# A minibinder for a Chitinophaga sigma-70 factor

Target, an RNA polymerase sigma-70 factor from Chitinophaga (possibly a single domain): MSDSPSKTLFDRFFAEHNDKIYRFAFKLTADHSRAQEITQQCFIRLWENIEQVRPDQDIFPLLFVYTKNLVIDNSRKLYREKKMLSEAARNQPPEAQEDASPLMMKEYESQLEKVIERMPEQRKAVYLLSRRLGYTHKEIADRLCISPATVKNHLTIALQFIRRELLQYYDMH

Starting binder, 73 residues: DEEAEIELEILIFINFFLIDEIRENKDDPEKAKEYKKLLKNALKELKEVYKESGDPSEVIELYIEKFEEFLEE

Here is the predicted structure of the unmutated complex.
């Protein structure tokens, strides 16, 4: 029983991949207990499908799909549980519900504003007129008394700067 | 709509994770090609969830554009 081909294959895949799957799940959940549970559920799903896996297969794409779906499902379940608890505690101070998972979109929006503020003034003006106010390159050029080519160059540099700064900031998380 | 924001955040992290995996396997063309398929699917899912959320977000659009540009390389 312990020496079946399926068990031998499963044990090898588990030994090879469990650490990476745990780190992936932990990066997404920031919680040891949730990451451990997701990793366990991921390998349970692998076991349920082990007969369909070739011994020489790169199994990471399959484990990735399992883990992604489990993280999303886990996050939906946690959100709904906290929402139910919040609704049941409506006669309590609202402040008590903010200990749940923080909304990271506010953090991303805050970081974008900081990055925009670091741009040279003319480039920032071009970015804001284009991106937030919807002006065309020609309209921006006329408004700022610069060429449309200069507008395009500012936008290209602004976007490259934002992408570099948001990606670096995100990795420092 | 907080549920949608949480899902979108997770999908953004997933796209970054796959980009890192593709880069770590750049010397293995078979893995890099397969992992790019995973990224294409993850990006499609991100875009679908974003569209269904109905909430415009400059941040999410910037991430989507970044991921699209990586796939065009």
């Amino acid at each position: 029983m312990s020496d079946s081909p399926s068990k031998t294959l499963f044990d090898r895949f588990f030994a090879e991949h469990n650490d990476k799957i745990y780190r992936f799940a932990f990066k997404l959940t920031a919680d040891h207990s949730r990451a451990q549970e997701i990793t366990q559920q991921c390998f349970i799903r692998l076991w349920e499908n082990i007969e369909q896996v070739r011994p020489d297969q790169d199994i990471f794409p399959l484990l990735f799909v399992y883990t992604k779906n489990l993280v999303i499902d886990n996050s939906r379940k946690l959100y709904r549980e906290k929402k139910m608890l919040s609704e049941a505690a409506r006669n309590q101070p609202p402040e008590a519900q903010e200990d749940a998972s923080p909304l990271m979109m506010k953090e991303y929006e805050s970081q974008l504003e900081k990055v925009i503020e670091r741009m040279p003034e003319q480039r920032k003006a071009v970015y804001l007129l284009s991106r937030r106010l919807g002006y065309t390159h020609k309209e921006i050029a006329d408004r700022l008394c610069i060429s449309p080519a200069t507008v395009k160059n500012h936008l290209t540099i602004a976007l490259q700067f934002i992408r570099r700064e948001l990606l670096q900031y995100y990795d420092m998380h | 709509d907080e549920e949608a924001e949480i899902e979108l955040e997770i999908l953004i992290f997933i796209n970054f994770f796959l980009i890192d995996e593709i880069r770590e396997n750049k010397d293995d063309p078979e893995k890099a090609k397969e992992y790019k398929k995973l990224l294409k699917n993850a990006l499609k899912e991100l875009k679908e969830v974003y569209k269904e959320s109905g909430d415009p977000s400059e941040v999410i659009e910037l991430y989507i554009e970044k991921f699209e540009e990586f796939l065009e390389e």

The site is mostly helical. On the target, F24, L28, F60, P61 and F64 form a nonpolar patch bordered by K20, K27, K68 and the loop residue D58, and the surface continues past V71 and I72 to R76, Y79 and K82. The binder starts with helices 1 and 2 on this face and helix 3 against the target's C-terminal half. All structures and outcomes here come from computation, with nothing measured experimentally.

Mutations are always in the binder, and each variant is made from, and compared with, the best design so far.

## The aromatic patch and helix 3

In silico, the E9->D/Y35->F variant's affinity declines sharply. Binder Y35 donates a hydrogen bond to target D58 and rests on target F60 and P61. Phenylalanine lacks the hydroxyl and keeps only the F60 contact, and the pose shifts. Position 9 only grazes the target either way, so the tyrosine is the likelier loss.

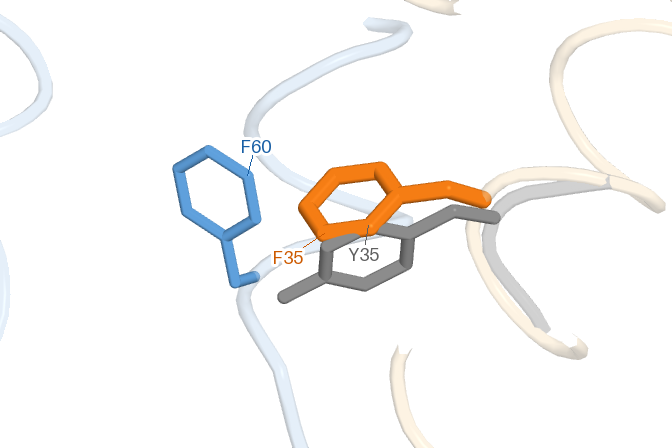
Y35->F beside target F60, with the old side chain gray, the new one orange and target residues blue. Throughout, dashed lines are the polar contacts of just the one model drawn; only those that persist from model to model count as bonds in the text.

Once L18->I/E69->R is introduced, the binder is predicted to bind more weakly. Isoleucine still meets target F64, as leucine did. Arginine at 69 gives up a salt bridge with target R163 and matches that residue's charge, which may contribute.

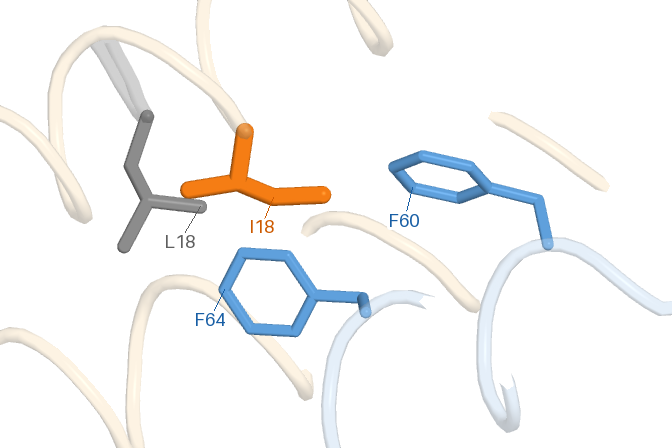
L18->I near target F60 and F64.

Predicted affinity for E2->L/I6->T/L62->A/K66->R goes down. Binder positions 2 and 6 lose their packing on target Y79, and alanine at 62 no longer reaches target L112 or R131. Arginine at 66 trades target L167 for Y170, and the pose moves. The lost packing plausibly adds up.

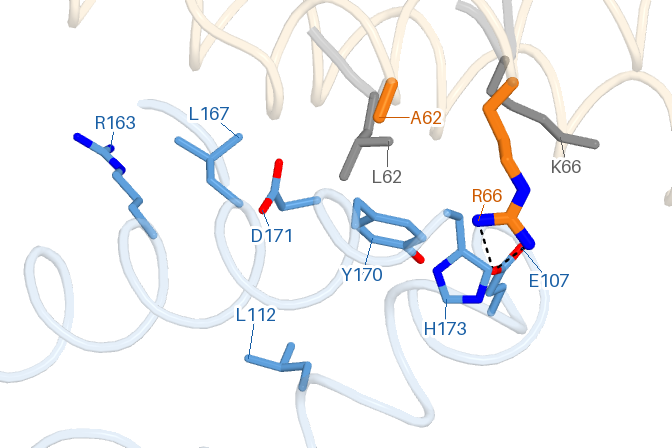
L62->A and K66->R with target L112, R163, L167 and Y170.

With F13->S/V59->L in place, modelled binding is about the same. Serine gives up the ring's contacts with target M104 and Y170 and only brushes target L28, which binder I14 picks up in a shifted pose. Leucine at 59 loses valine's packing around target Y108. Neither original side chain appears essential.

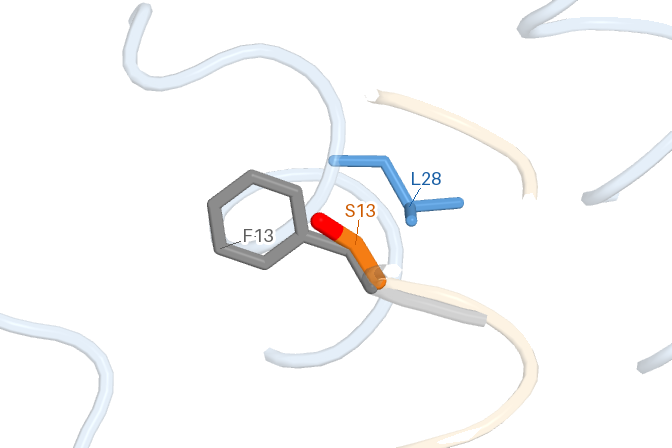
F13->S beside target L28.

For E21->D/L62->F, computed binding is much lower. Aspartate keeps the salt bridge to target K20 but, one carbon shorter, stops packing against K20 and target F60. Phenylalanine at 62 finds no stable contact in place of target L112 and R131, and the pose changes. Either mutation could be responsible.

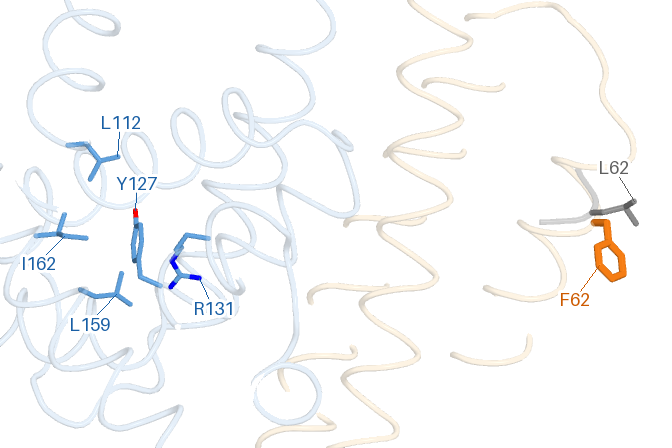
L62->F with target L112, Y127 and R131.

In silico, affinity falls for I6->Q/F16->M/E21->K/E69->D. Lysine at 21 replaces the salt bridge to target K20 with a like charge. Glutamine at 6 leaves target Y79, and methionine at 16 loses the ring's packing on target L167 and Y170. Aspartate at 69 still pairs with target R163. None of these variants replaces the starting design.

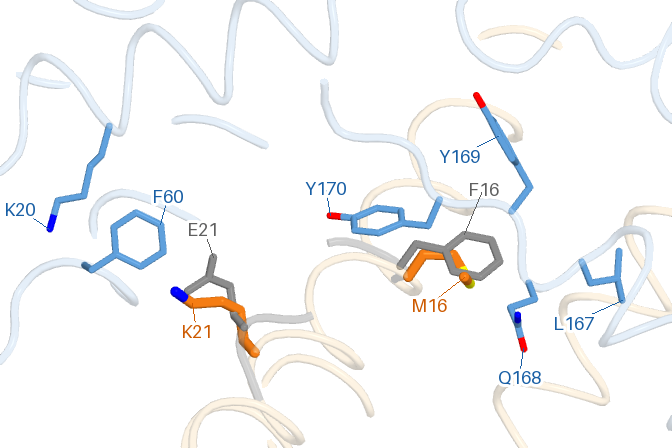
F16->M and E21->K with target K20, F60, L167 and Y170.

## Helix 1 from target L28 to Y79

Once E3->M/F13->K is introduced, the binder becomes a tighter one in the model. Methionine gives up glutamate's salt bridge with target R80 but lies along target S75, R76 and Y79, where a flexible nonpolar chain can cover more surface. Lysine at 13 retains contact with target L28 and Y170, and binder I14 gains L28. The two effects cannot be separated, and both mutations are carried forward.

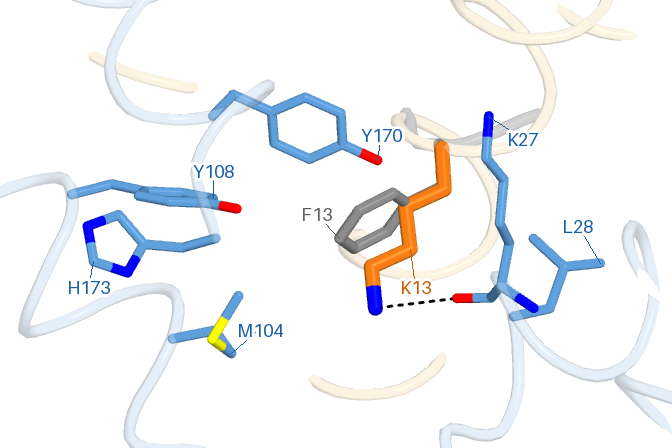
F13->K with target K27, L28, M104 and Y170.

Predicted affinity for E7->L/E24->D/S57->D/K66->D goes up. Position 7 exchanges a salt bridge with target R76 for leucine packing on target I72. None of the three aspartates holds a contact, and helix 3 sheds several, including that between position 66 and target L167. Burying leucine against isoleucine is a plausible, though untested, source of the gain. This becomes the best design so far, with all four mutations kept.

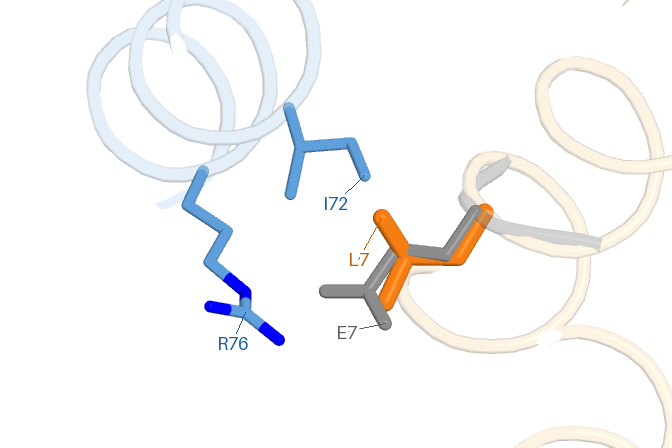
E7->L beside target I72 and R76.

## Around helix 2

With N25->Y/E34->H in place, binding is predicted to be far weaker. Histidine touches target P61 as glutamate did. Tyrosine at 25, previously a position without stable contacts, hydrogen bonds to target K20, while binder E21 loses its packing on target K20 and F60. The new bond may come at the expense of a more useful arrangement.

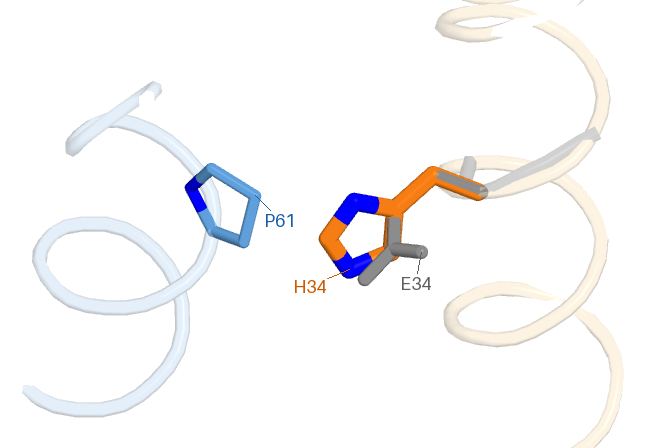
E34->H beside target P61.

For D28->N/N41->V, computed binding is steady. Neither the loop position 28 nor the helix position 41 engages the target before or after, which fits the outcome. The mutations are not kept.

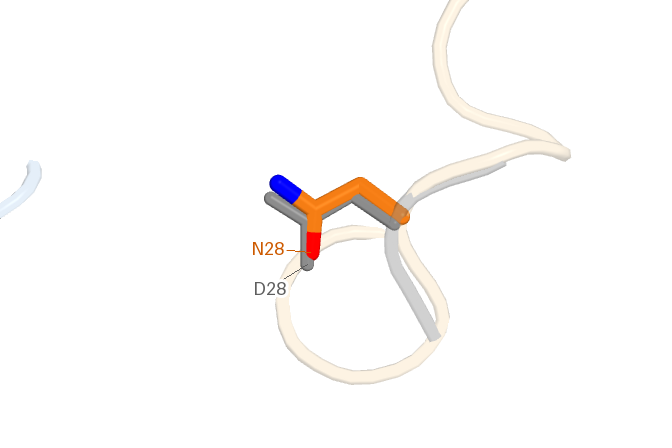
D28->N, with no target residue close enough to draw.

## Helices 1 and 2 across the site

In silico, the L7->F/I10->S/K31->Y/E45->V variant's affinity drops steeply. Its pose cannot be modelled reliably, so the new contacts are unknown. The replaced residues touched target I72, V71, D58 and K68, respectively. Serine offers little nonpolar surface and valine cannot form a salt bridge, so several supports may fail together.

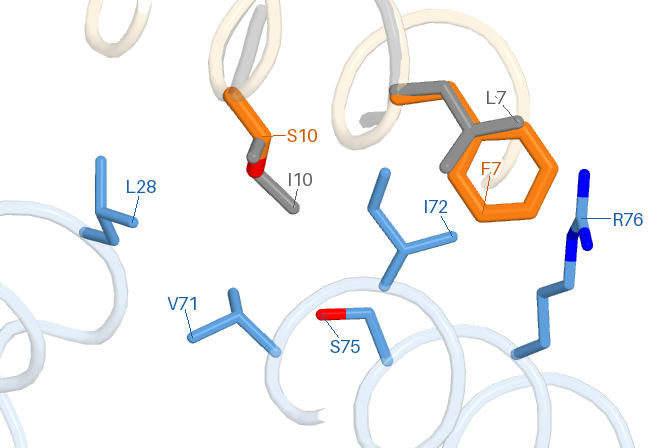
I10->S and L7->F laid onto the earlier pose, near target V71, I72 and R76.

Once L7->V/L11->Y/F17->R/E21->Y is introduced, the binder is expected to bind much more weakly. Binder F17 sits among target F24, F60 and F64, whereas arginine keeps only F24 and brings a charge to a nonpolar patch. Tyrosine at 21 retains target F60 but loses the salt bridge to target K20. Valine at 7 moves to target R76, and tyrosine at 11 takes over target I72, apparently without compensating.

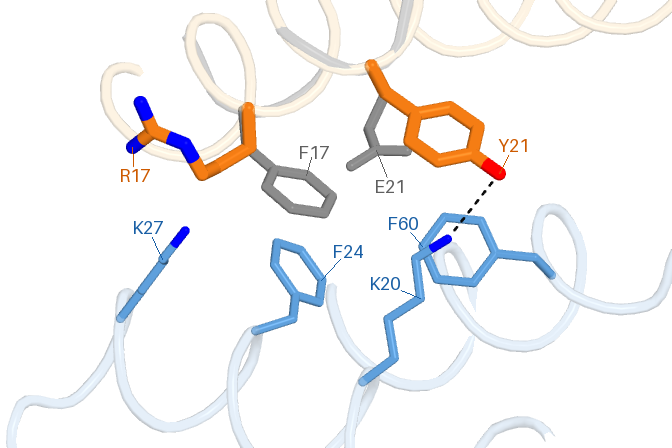
F17->R and E21->Y with target K20, F24, K27 and F60.

Predicted affinity for E2->Q/I14->V/K31->Y/L38->Y goes down substantially. Glutamine at 2 stays on target Y79 but loses the salt bridge to target K82, while valine at 14 keeps all of isoleucine's partners. Tyrosine at 38 trades target F64 for F60, and tyrosine at 31 leaves target D58 to hydrogen bond with target K20. The pose shifts and binder E21 again loses its packing, perhaps crowded by the added rings.

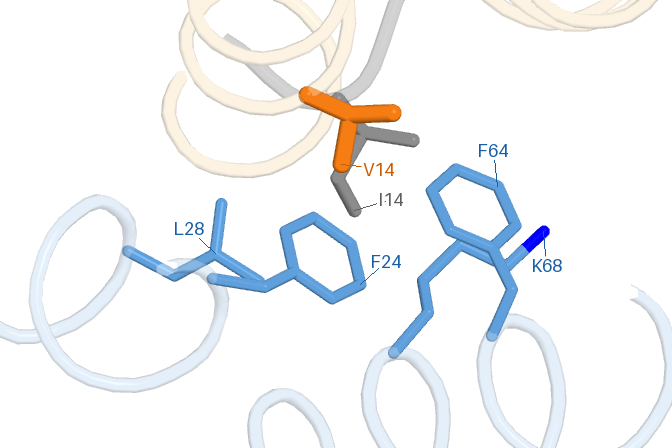
I14->V among target F24, L28, F64 and K68.

With L11->Y/L38->F in place, modelled binding is much weaker. Tyrosine adds a contact with target I72, and phenylalanine meets target P61 and F64, as leucine did. However, binder Y35 loses its hydrogen bond to target D58, and binder E21 its packing on target K20. The larger side chains may disturb how the helices sit.

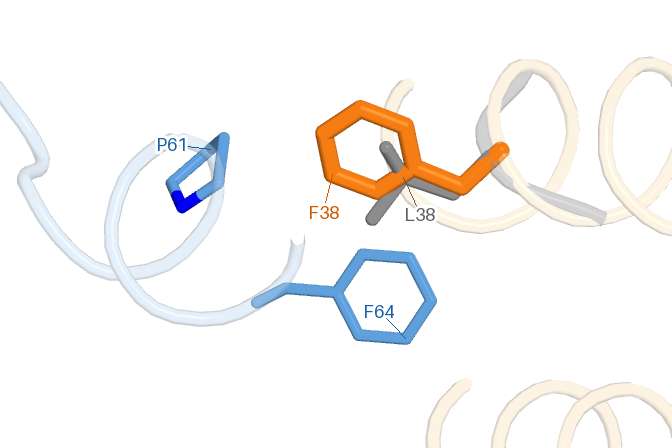
L38->F against target P61 and F64.

For M3->S/L7->V/K13->R/Y35->F, computed binding is far lower. Serine at 3 leaves target Y79 and barely reaches target R76, while valine stays on target I72. Arginine at 13 adds a hydrogen bond to the backbone of target L28. Phenylalanine at 35 again loses target D58 and P61, strengthening the inference that the hydroxyl matters.

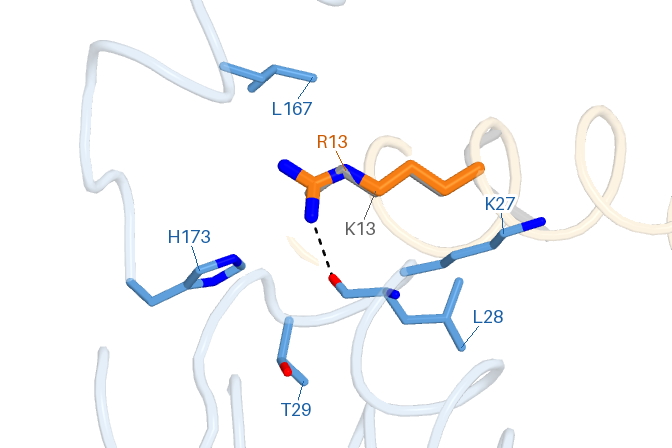
K13->R with target K27, L28 and T29.

In silico, affinity declines markedly for L38->F/E45->Q. Neutral glutamine gives up the salt bridge to target K68. Phenylalanine keeps target P61 and F64, yet binder L7, I14 and E21 each lose a packing contact. Every variant with a ring at 38 fares poorly, suggesting limited room, although none changes that position alone.

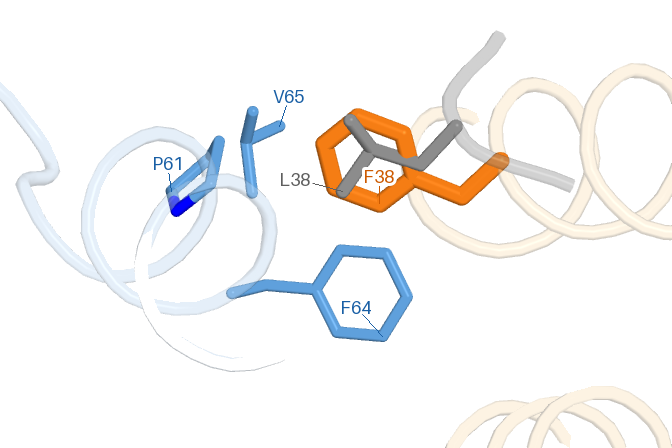
L38->F with target P61, F64 and V65.

Once E9->K/E52->S is introduced, predicted binding is neither tighter nor weaker. Lysine at 9 gains a contact with target Y170, to no evident benefit, and position 52 stays out of the interface. Neither mutation is kept.

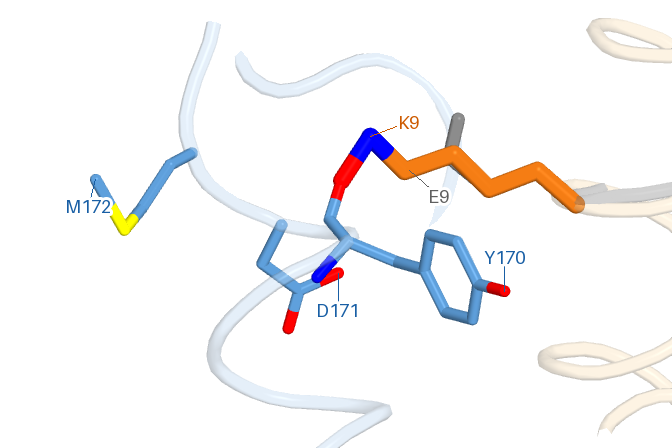
E9->K near target Y170, D171 and M172.

## What this target wants

The best design overall carries E3->M/E7->L/F13->K/E24->D/S57->D/K66->D. It has a confidently modelled interface and is predicted to bind far better than the start.

Its sequence: DEMAEILLEILIKINFFLIDEIRDNKDDPEKAKEYKKLLKNALKELKEVYKESGDPDEVIELYIEDFEEFLEE

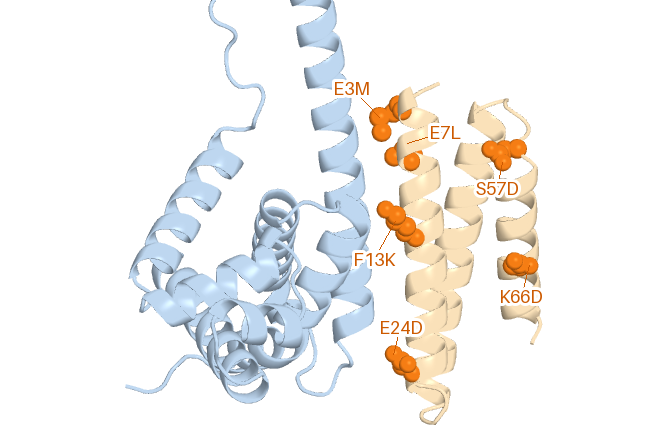
The final complex, with the target pale blue, the binder pale orange and side chains that differ from the start as orange spheres.

Since mutations come in groups, preferences at single positions are inferences. The predictions favor a nonpolar stripe along binder helix 1: M3 and I6 on target Y79, L7 on target I72, I10 on target V71, and I14, F17 and L18 on the aromatic patch. On helix 2, they favor leucine at 38 and tyrosine at 35, whose hydroxyl reaches target D58.

At the rim, they favor glutamates at binder positions 21, 45 and 2, paired with target K20, K68 and K82. Position 13 need not be aromatic, and helix 3 makes no stable contact in the final model.

The predictions argue against rings at binder positions 11 and 38, a charge at 17, small side chains along the stripe, and anything that dislodges binder E21 from target K20 and F60.